Student: The target is a PIN domain-containing protein from Actinomycetota: MIYVDGTALCRFLPGVRYFDEFNDFAVPRIHELATTQLGFTELRQAAELYPRDQKAAAFDVVEMVRGAIPVIRFSEHNVSVSTHAVAVLKPFAALHLGAAVAHSQIHAILTYDAELARAAELYELQVLSPGLAPGWHNVTGA

The starting binder is an antibody Fv: VH: QVQLVQSGAEVKKPGSSVKVSCKASGGSINGDAIHWVRQAPGQGLEWIGRIYPLLEHKNYNQKFKGRATITADKSTSTAYMELSSLRSEDTAVYYCARQPFKPYSPMDYWGQGTLVTVSS VL: QIQLTQSPSSLSASVGDRVTITCSASSSISFIYWYQQKPGKAPKAWIYYTSNLQSGVPSRFSGSGSGTDYTLTISSLQPEDFATYYCQQESGSTVTFGGGTKVEIK

In silico complex, binder last:
């Protein structure tokens, strides 16, 4: 399975940079994706920012994605991993990392957050960011 | 239940274009994939492409890139396929088919088909 | 692009016969779909995710396989089963159908 964080989930919404590259990768692999309620909350927050005349369509995308991607529940184990990661990650990124690392069937993370991507590599997760060059997360200002 | 109703048969000359419509009734297709598949007389199924209307995202069989254009009108729940520079080998029945946006879902609802005949 | 080769392209069988249709992929895939088509009709979804029967498909149908080799089997052929069967895969951003297997009355 591939863990998808909020920064990647937002690429299901039109008008976000790398929308086409993300969807070319993710849509055919929808059966391999997993996220958390935090990821879905971030996606819904992104849809809330759309203009009034586009907001209903953005929320329809949120519900379409919610119906297709399973949720990993937060546990004492995966939150414990998150707690160790807050030394270098903001709390939401640490929660995503903990959910991905603690799950035995997740081998990759799909993200556009450079700090999360760097941390995920230290835990031997493959980093996937369609549209970005290899090593993009090691560049200052990414 | 969703029903897919396609536009009627067409006779076209080589070099012209055709636009086939696929209207959903009994439900919306905006949250699903709509595929276009053709079948030449006595032949197998050939995938042309698909659209995800809510995502505004499309994929084409490379054989048809540059000739096929797939679009959708979300307000009418209607998908369209336009094929340009028609040749006699484009004579086929053209189907639209819905694929639910869920893991491991087949093309579960098909239109009745639209015969396009290309002859001089 | 992954190609699907169906075998045989056609077969003749009697009611009650066991029929096996194969679908071979040019490279490894994770699962396959099967469709049934009768003359003059649109295809119908028949088997999804390699082995799961669509609603209303009789239990005499089964699907199996992995990697490059997949099969559809009819344990005891019935008159309503005479049709053409297509396998289909999706990988990356493309969809491919097999060439079809026509099952005819002997």
């Amino acid at each position: 399975m591939i863990y998808v964080d909020g920064t990647a989930l937002c690429r299901f919404l039109p008008g976000v940079r790398y929308f086409d590259e993300f969807n070319d990768f993710a849509v055919p692999r929808i059966h391999e994706l997993a996220t958390t309620q935090l990821g879905f909350t971030e996606l819904r927050q992104a849809a809330e920012l759309y203009p009034r005349d586009q907001k209903a369509a953005a929320f329809d995308v949120v519900e379409m994605v919610r119906g297709a991607i399973p949720v990993i529940r937060f546990s004492e184990h995966n939150v414990s991993v998150s707690t160790h990661a807050v030394a270098v990650l903001k709390p939401f990124a640490a929660l995503h990392l903990g959910a991905a690392v603690a799950h035995s069937q997740i081998h990759a993370i799909l993200t556009y957050d450079a700090e999360l991507a760097r941390a995920a590599e230290l835990y031997e997760l493959q980093v996937l960011s369609p549209g970005l060059a290899p090593g993009w997360h090691n560049v200052t200002g990414a | 239940q969703v029903q897919l109703v396609q536009s009627g048969a067409e006779v076209k000359k080589p070099g012209s274009s055709v636009k086939v419509s696929c209207k959903a009734s009994g439900g919306s297709i905006n949250g699903d994939a709509i595929h276009w598949v053709r079948q030449a007389p006595g032949q197998g199924l050939e995938w042309i492409g698909r659209i995800y209307p809510l995502l505004e995202h499309k994929n084409y069989n490379q054989k048809f890139k540059g000739r096929a254009t797939i679009t959708a009108d979300k307000s009418t729940s209607t998908a369209y396929m336009e094929l340009s520079s028609l040749r006699s080998e484009d004579t086929a029945v053209y189907y639209c088919a819905r694929q639910p946006f869920k893991p491991y879902s087949p093309m579960d609802y098909w239109g009745q088909g639209t015969l396009v005949t290309v002859s001089s | 692009q992954i190609q699907l080769t169906q075998s045989p392209s056609s077969l003749s069988a009697s009611v009650g016969d066991r029929v096996t249709i194969t679908c071979s992929a040019s490279s490894s895939i994770s699962f396959i779909y099967w469709y049934q088509q009768k003359p003059g009709k649109a295809p119908k979804a028949w088997i999804y995710y390699t082995s799961n029967l669509q609603s209303g498909v009789p239990s005499r149908f089964s699907g199996s396989g992995s990697g490059t080799d997949y099969t559809l089997t009819i344990s005891s052929l019935q008159p309503e089963d005479f049709a053409t069967y297509y396998c289909q895969q999706e990988s990356g951003s493309t969809v491919t159908f097999g060439g079809g297997t026509k099952v005819e009355i002997k």

Where do they meet?

Tutor: At a mostly helical site, with a hydrophobic patch (F12, V27, I30, V61, M64, V65, A68) and polar residues including D24 and H31. The heavy chain (HC) supplies most contacts, through CDR-H2 and CDR-H3, while the light chain (LC) reaches target H31. Binder residues carry chain labels, and numbering is sequential along each chain. The structures are modeled, so every effect on binding is a prediction, not a measurement.

Student: What does HC L54I + HC N59D do?

Tutor: Predicted affinity falls. In CDR-H2, HC L54 lies against target D60 and M64, and HC N59 hydrogen-bonds to target D24. The mutant cannot be placed reliably. Repulsion between the aspartates is plausible, but neither mutation is isolated.

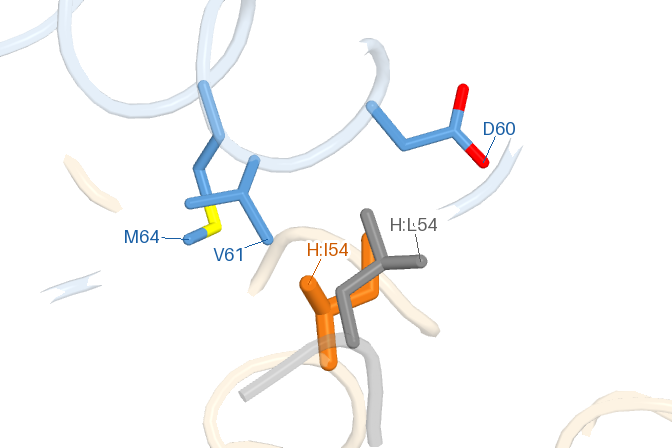
HC L54I is shown with the old side chain gray, the new one orange, and target D60, V61 and M64 blue. Throughout, dashed lines are the polar contacts of just the one model drawn; the discussion ignores those that don't recur across predictions.

Student: And HC H57Y, in the same loop?

Tutor: Predicted affinity rises sharply, making this the running best. Histidine contacts target N23 and D24, hydrogen-bonding to the latter. Tyrosine keeps those interactions, adds a bond to the D24 backbone and reaches target F19 and V27. Its longer aromatic side chain seems to suit this mixed polar and nonpolar surface.

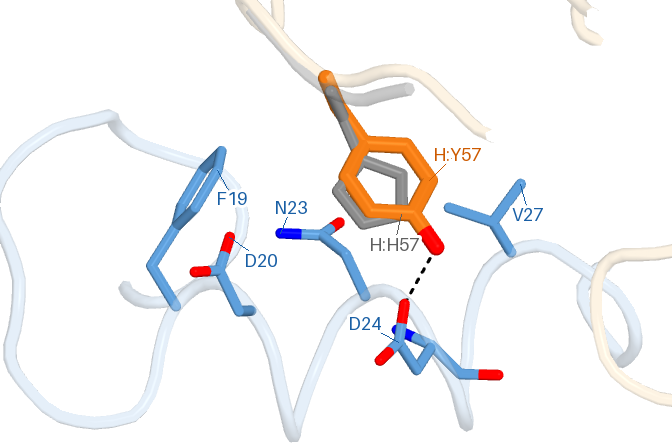
HC H57Y appears with target F19, D20, N23, D24 and V27.

Student: What about LC F31Y, in CDR-L1?

Tutor: It is a poorer predicted binder. Both rings rest against target H31, and tyrosine adds a hydrogen bond to it, so the contacts leave the decline unexplained.

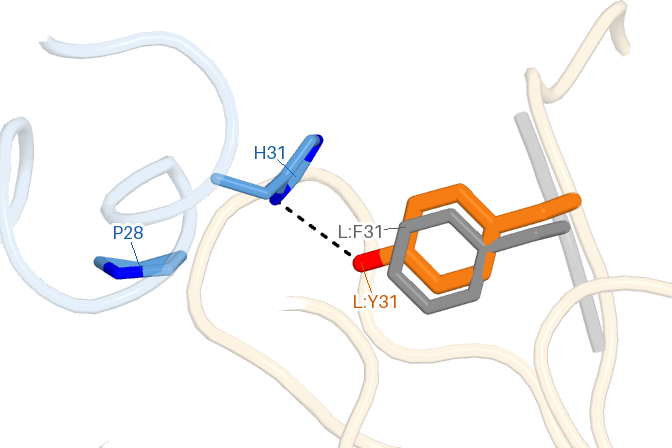
LC F31Y is drawn with target P28 and H31.

Student: How does HC M107I + LC E90D fare?

Tutor: The pair is computed to be favorable and joins the running best. HC 107, in CDR-H3, has no lasting target contact either way, and LC 90, in CDR-L3, still only grazes target P28. The effect may be indirect, and neither mutation can be credited alone.

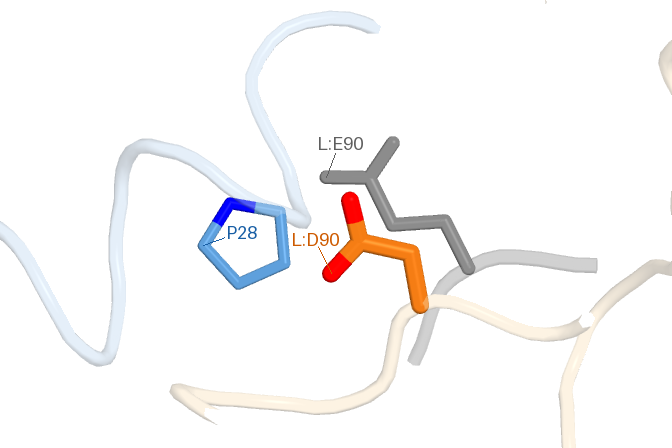
LC E90D is shown near target P28.

Student: What happens with HC E56L, in CDR-H2?

Tutor: Predicted affinity falls steeply. Glutamate and leucine both lie against target P14, so a charge disappears, but no contact change accounts for the drop.

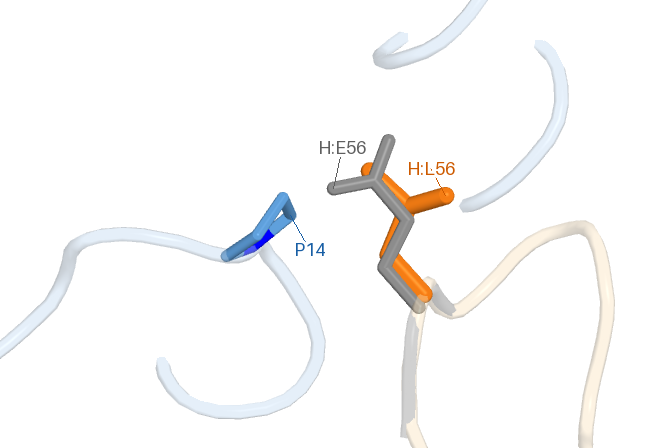
HC E56L appears beside target P14.

Student: And HC E56L + LC F31Y?

Tutor: This is expected to be a weaker binder than the running best. HC L56 still meets target P14, while LC Y31 retains target H31 and hydrogen-bonds to the P28 backbone. HC N59 gains a bond to target D24, and LC Y49 gains contact with target H31. The loss is milder than with HC E56L alone, suggesting that tyrosine helps in this setting.

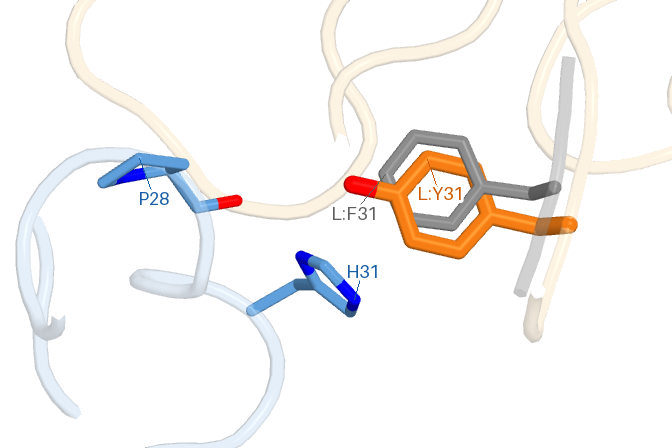
LC F31Y is pictured with target P28 and H31.

Student: What comes of HC Y104N + LC S93G?

Tutor: It is predicted to diminish binding. HC Y104, in CDR-H3, leans on target H31 and bonds to its backbone, whereas asparagine hardly reaches it. LC 93 only skims target D24, and as glycine P28 too. Losing the ring is a plausible cause, though glycine could also loosen CDR-L3.

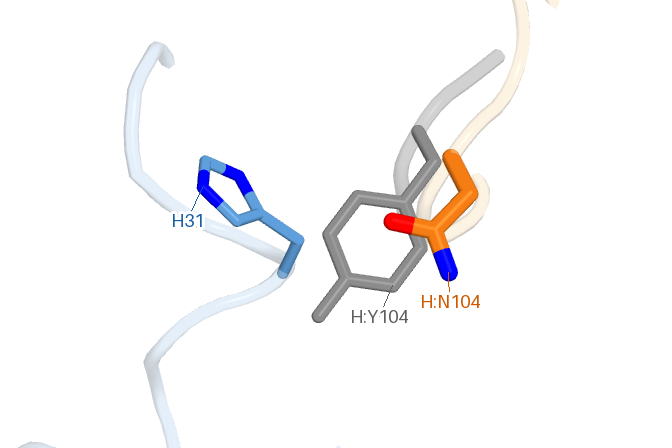
HC Y104N is shown with target H31.

Student: How about HC Y52W + LC F31Y?

Tutor: Predicted affinity rises, and both mutations enter the running best. HC 52, in CDR-H2, stays against target V27, while LC Y31 keeps target H31 and adds the P28 backbone bond. In CDR-H3, HC F101 now reaches target F12 and V65, and HC P103 reaches target I30. The bulkier tryptophan may help seat that loop, though it is not changed alone.

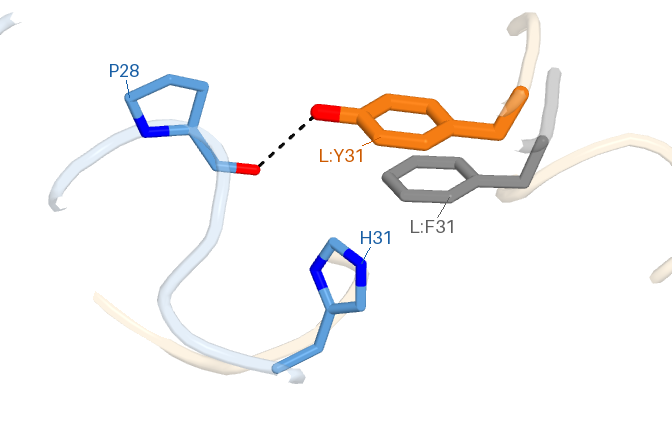
LC F31Y appears alongside target P28 and H31.

Student: What does HC W52T + HC F101Y do?

Tutor: It is computed to be highly unfavorable, with no dependable bound arrangement. Beforehand, HC W52 covers target V27, and HC F101 nestles among target F12, I30, M64, V65 and A68. Removing one ring or adding a hydroxyl to the other could disrupt this hydrophobic fit.

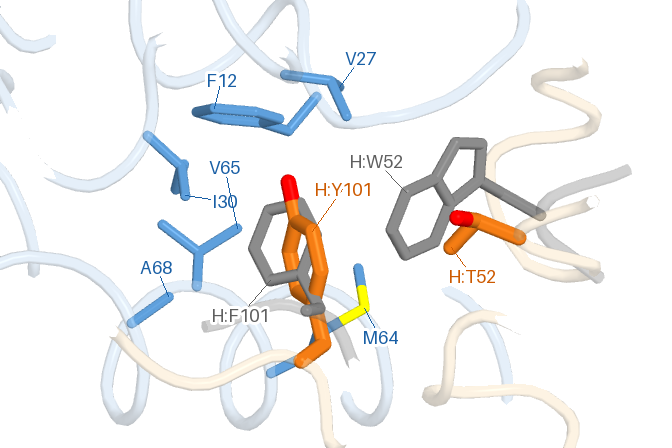
HC W52T + HC F101Y is drawn with target F12, V27, I30, M64, V65 and A68.

Student: And LC Y49T, in CDR-L2?

Tutor: It is a far poorer predicted binder. Threonine loses tyrosine's contact with target H31, probably because it is too short. LC Y31 also loses its bond to the target P28 backbone, and a new contact between HC F101 and target V27 apparently cannot compensate.

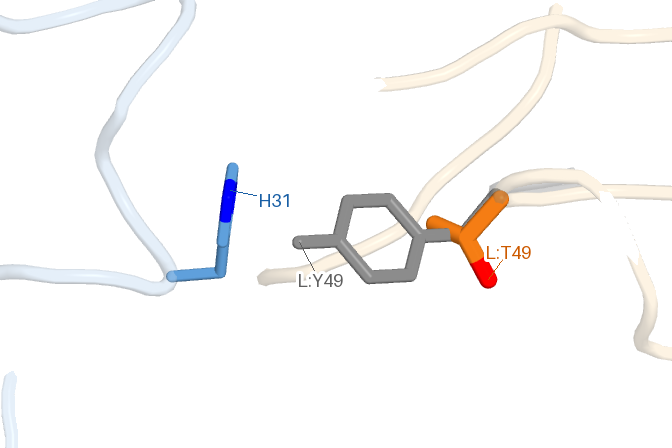
LC Y49T is shown with target H31.

Student: What about HC W52Y + LC S93G?

Tutor: Predicted affinity falls. HC Y52 still meets target V27, and LC 93 trades a faint contact with target D24 for one with P28. HC F101 loses target F12 and V65, and HC P103 loses target I30. Those contacts come and go with tryptophan, supporting a role in seating CDR-H3, although the glycine may contribute.

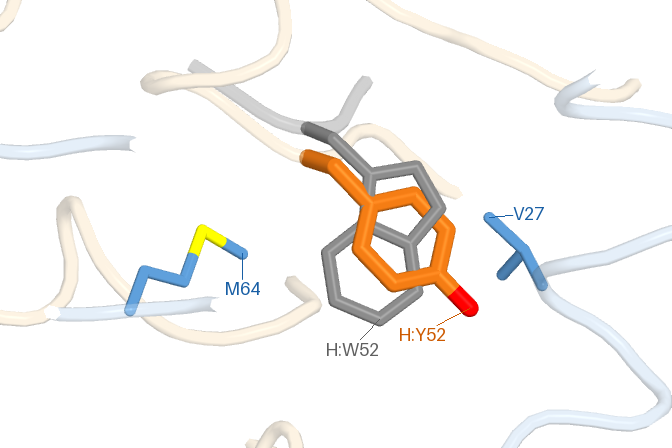
HC W52Y appears with target V27 and M64.

Student: And HC F101Y by itself?

Tutor: This is expected to be a much weaker binder, and its placement is uncertain. Phenylalanine sits among nonpolar target side chains, where an added hydroxyl would probably be crowded or buried without a hydrogen-bond partner.

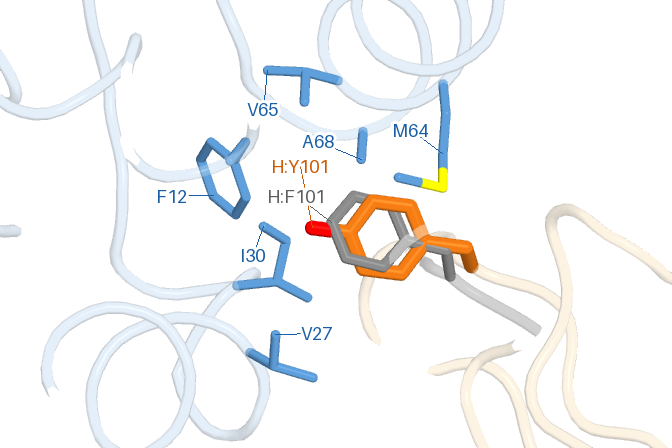
HC F101Y is pictured with target F12, V27, I30, M64, V65 and A68.

Student: How does HC N30S fare?

Tutor: Predicted affinity is essentially unchanged, so the running best stays. Neither side chain at this CDR-H1 position engages the target consistently.

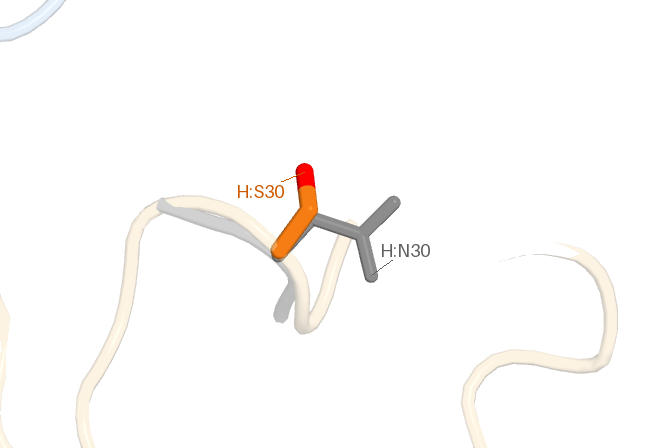
HC N30S is shown with no target residue close enough to draw.

Student: What happens with HC G31I + HC F101T?

Tutor: It is predicted to diminish binding greatly, leaving no trustworthy pose. HC G31, in CDR-H1, only brushes target M64, while HC F101 covers the hydrophobic patch. Threonine may leave a gap, or isoleucine may crowd the interface.

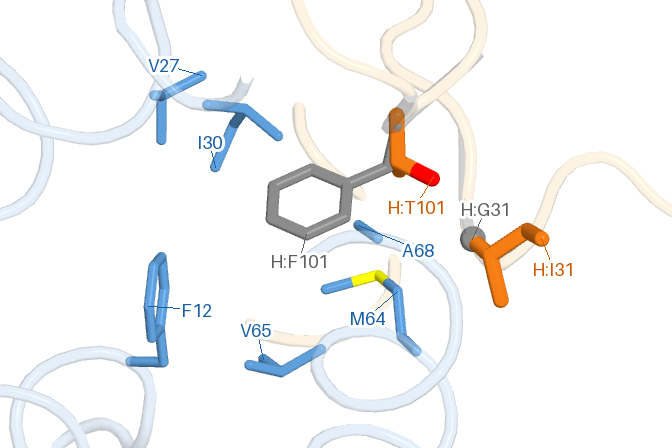
HC G31I + HC F101T is laid onto the earlier design's pose, with target F12, V27, I30, M64, V65 and A68.

Student: What does HC E56L do on the current running best?

Tutor: It is computed to be about neutral and is not kept. Glutamate skims target P14 and F19, while leucine rests against P14. Given the earlier steep loss, its effect seems to depend on the surrounding residues.

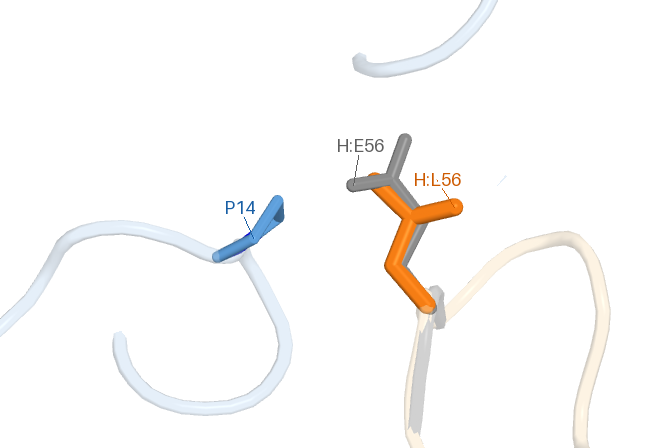
HC E56L is drawn next to target P14.

Student: And HC P103M + LC D90N?

Tutor: Predicted affinity falls sharply, and the mutant has no reliable placement. HC P103 sits against target I30 and H31, while LC D90 scarcely reaches target P28. Proline's rigidity may shape CDR-H3, but the lost light-chain charge could also matter.

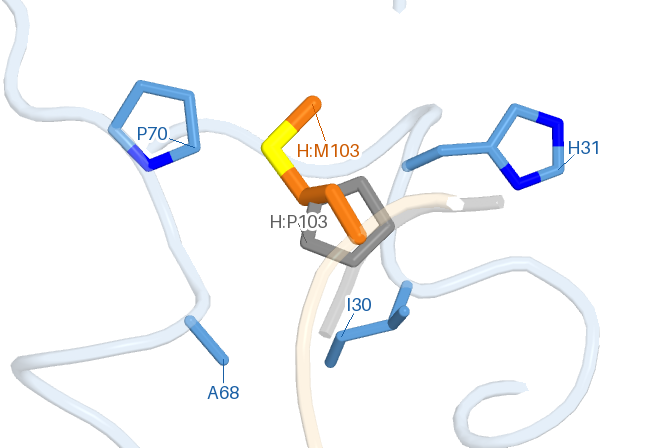
HC P103M appears with target I30, H31, A68 and P70.

Student: What about HC D32L, in CDR-H1?

Tutor: It is predicted to boost binding and becomes the running best. Neither residue holds a steady target contact, so the reason is unclear. Shedding a negative charge might help at a site containing aspartates.

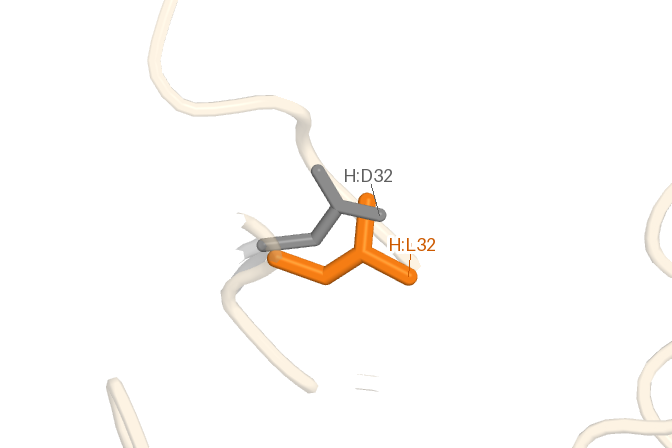
HC D32L is pictured with no target residue near enough to draw.

Student: Which design is best overall?

Tutor: The one carrying HC D32L + HC Y52W + HC H57Y + HC M107I + LC F31Y + LC E90D. It is a far better predicted binder than the start, with a confidently modeled interface.

Its sequence is: VH: QVQLVQSGAEVKKPGSSVKVSCKASGGSINGLAIHWVRQAPGQGLEWIGRIWPLLEYKNYNQKFKGRATITADKSTSTAYMELSSLRSEDTAVYYCARQPFKPYSPIDYWGQGTLVTVSS VL: QIQLTQSPSSLSASVGDRVTITCSASSSISYIYWYQQKPGKAPKAWIYYTSNLQSGVPSRFSGSGSGTDYTLTISSLQPEDFATYYCQQDSGSTVTFGGGTKVEIK

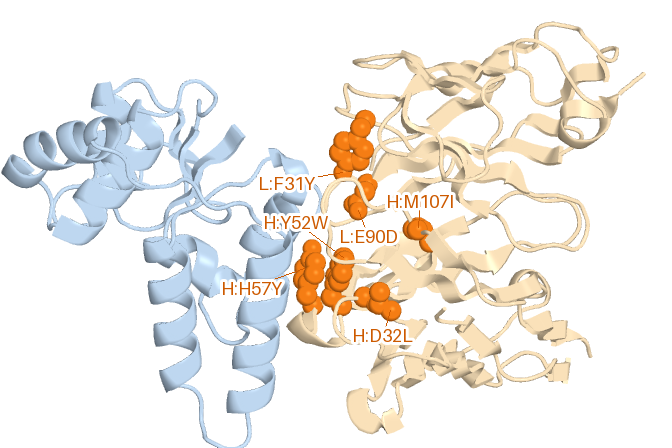
The final complex shows the target in pale blue, the binder in pale orange, and side chains that differ from the start as orange spheres.

Student: So what does this target want from a binder?

Tutor: The predictions favor nonpolar cover for its hydrophobic patch: phenylalanine at HC 101, accompanied by HC L54, HC L55, HC P103 and HC W52. Around target D24, they favor tyrosine at HC 57, combining packing with hydrogen bonds, and the neutral partner HC N59. Around target H31, they favor the aromatic rings of HC Y104 and LC Y49, while the value of LC Y31 depends on context. Leucine at HC 32 is favored without steady contact.

They argue most clearly against adding a hydroxyl at HC 101 or shrinking LC 49 to threonine, and offer no reason to put leucine at HC 56. Paired mutants also caution, less directly, against smaller residues at HC 52, HC 101 or HC 104, replacing HC P103, and placing an acid opposite target D24.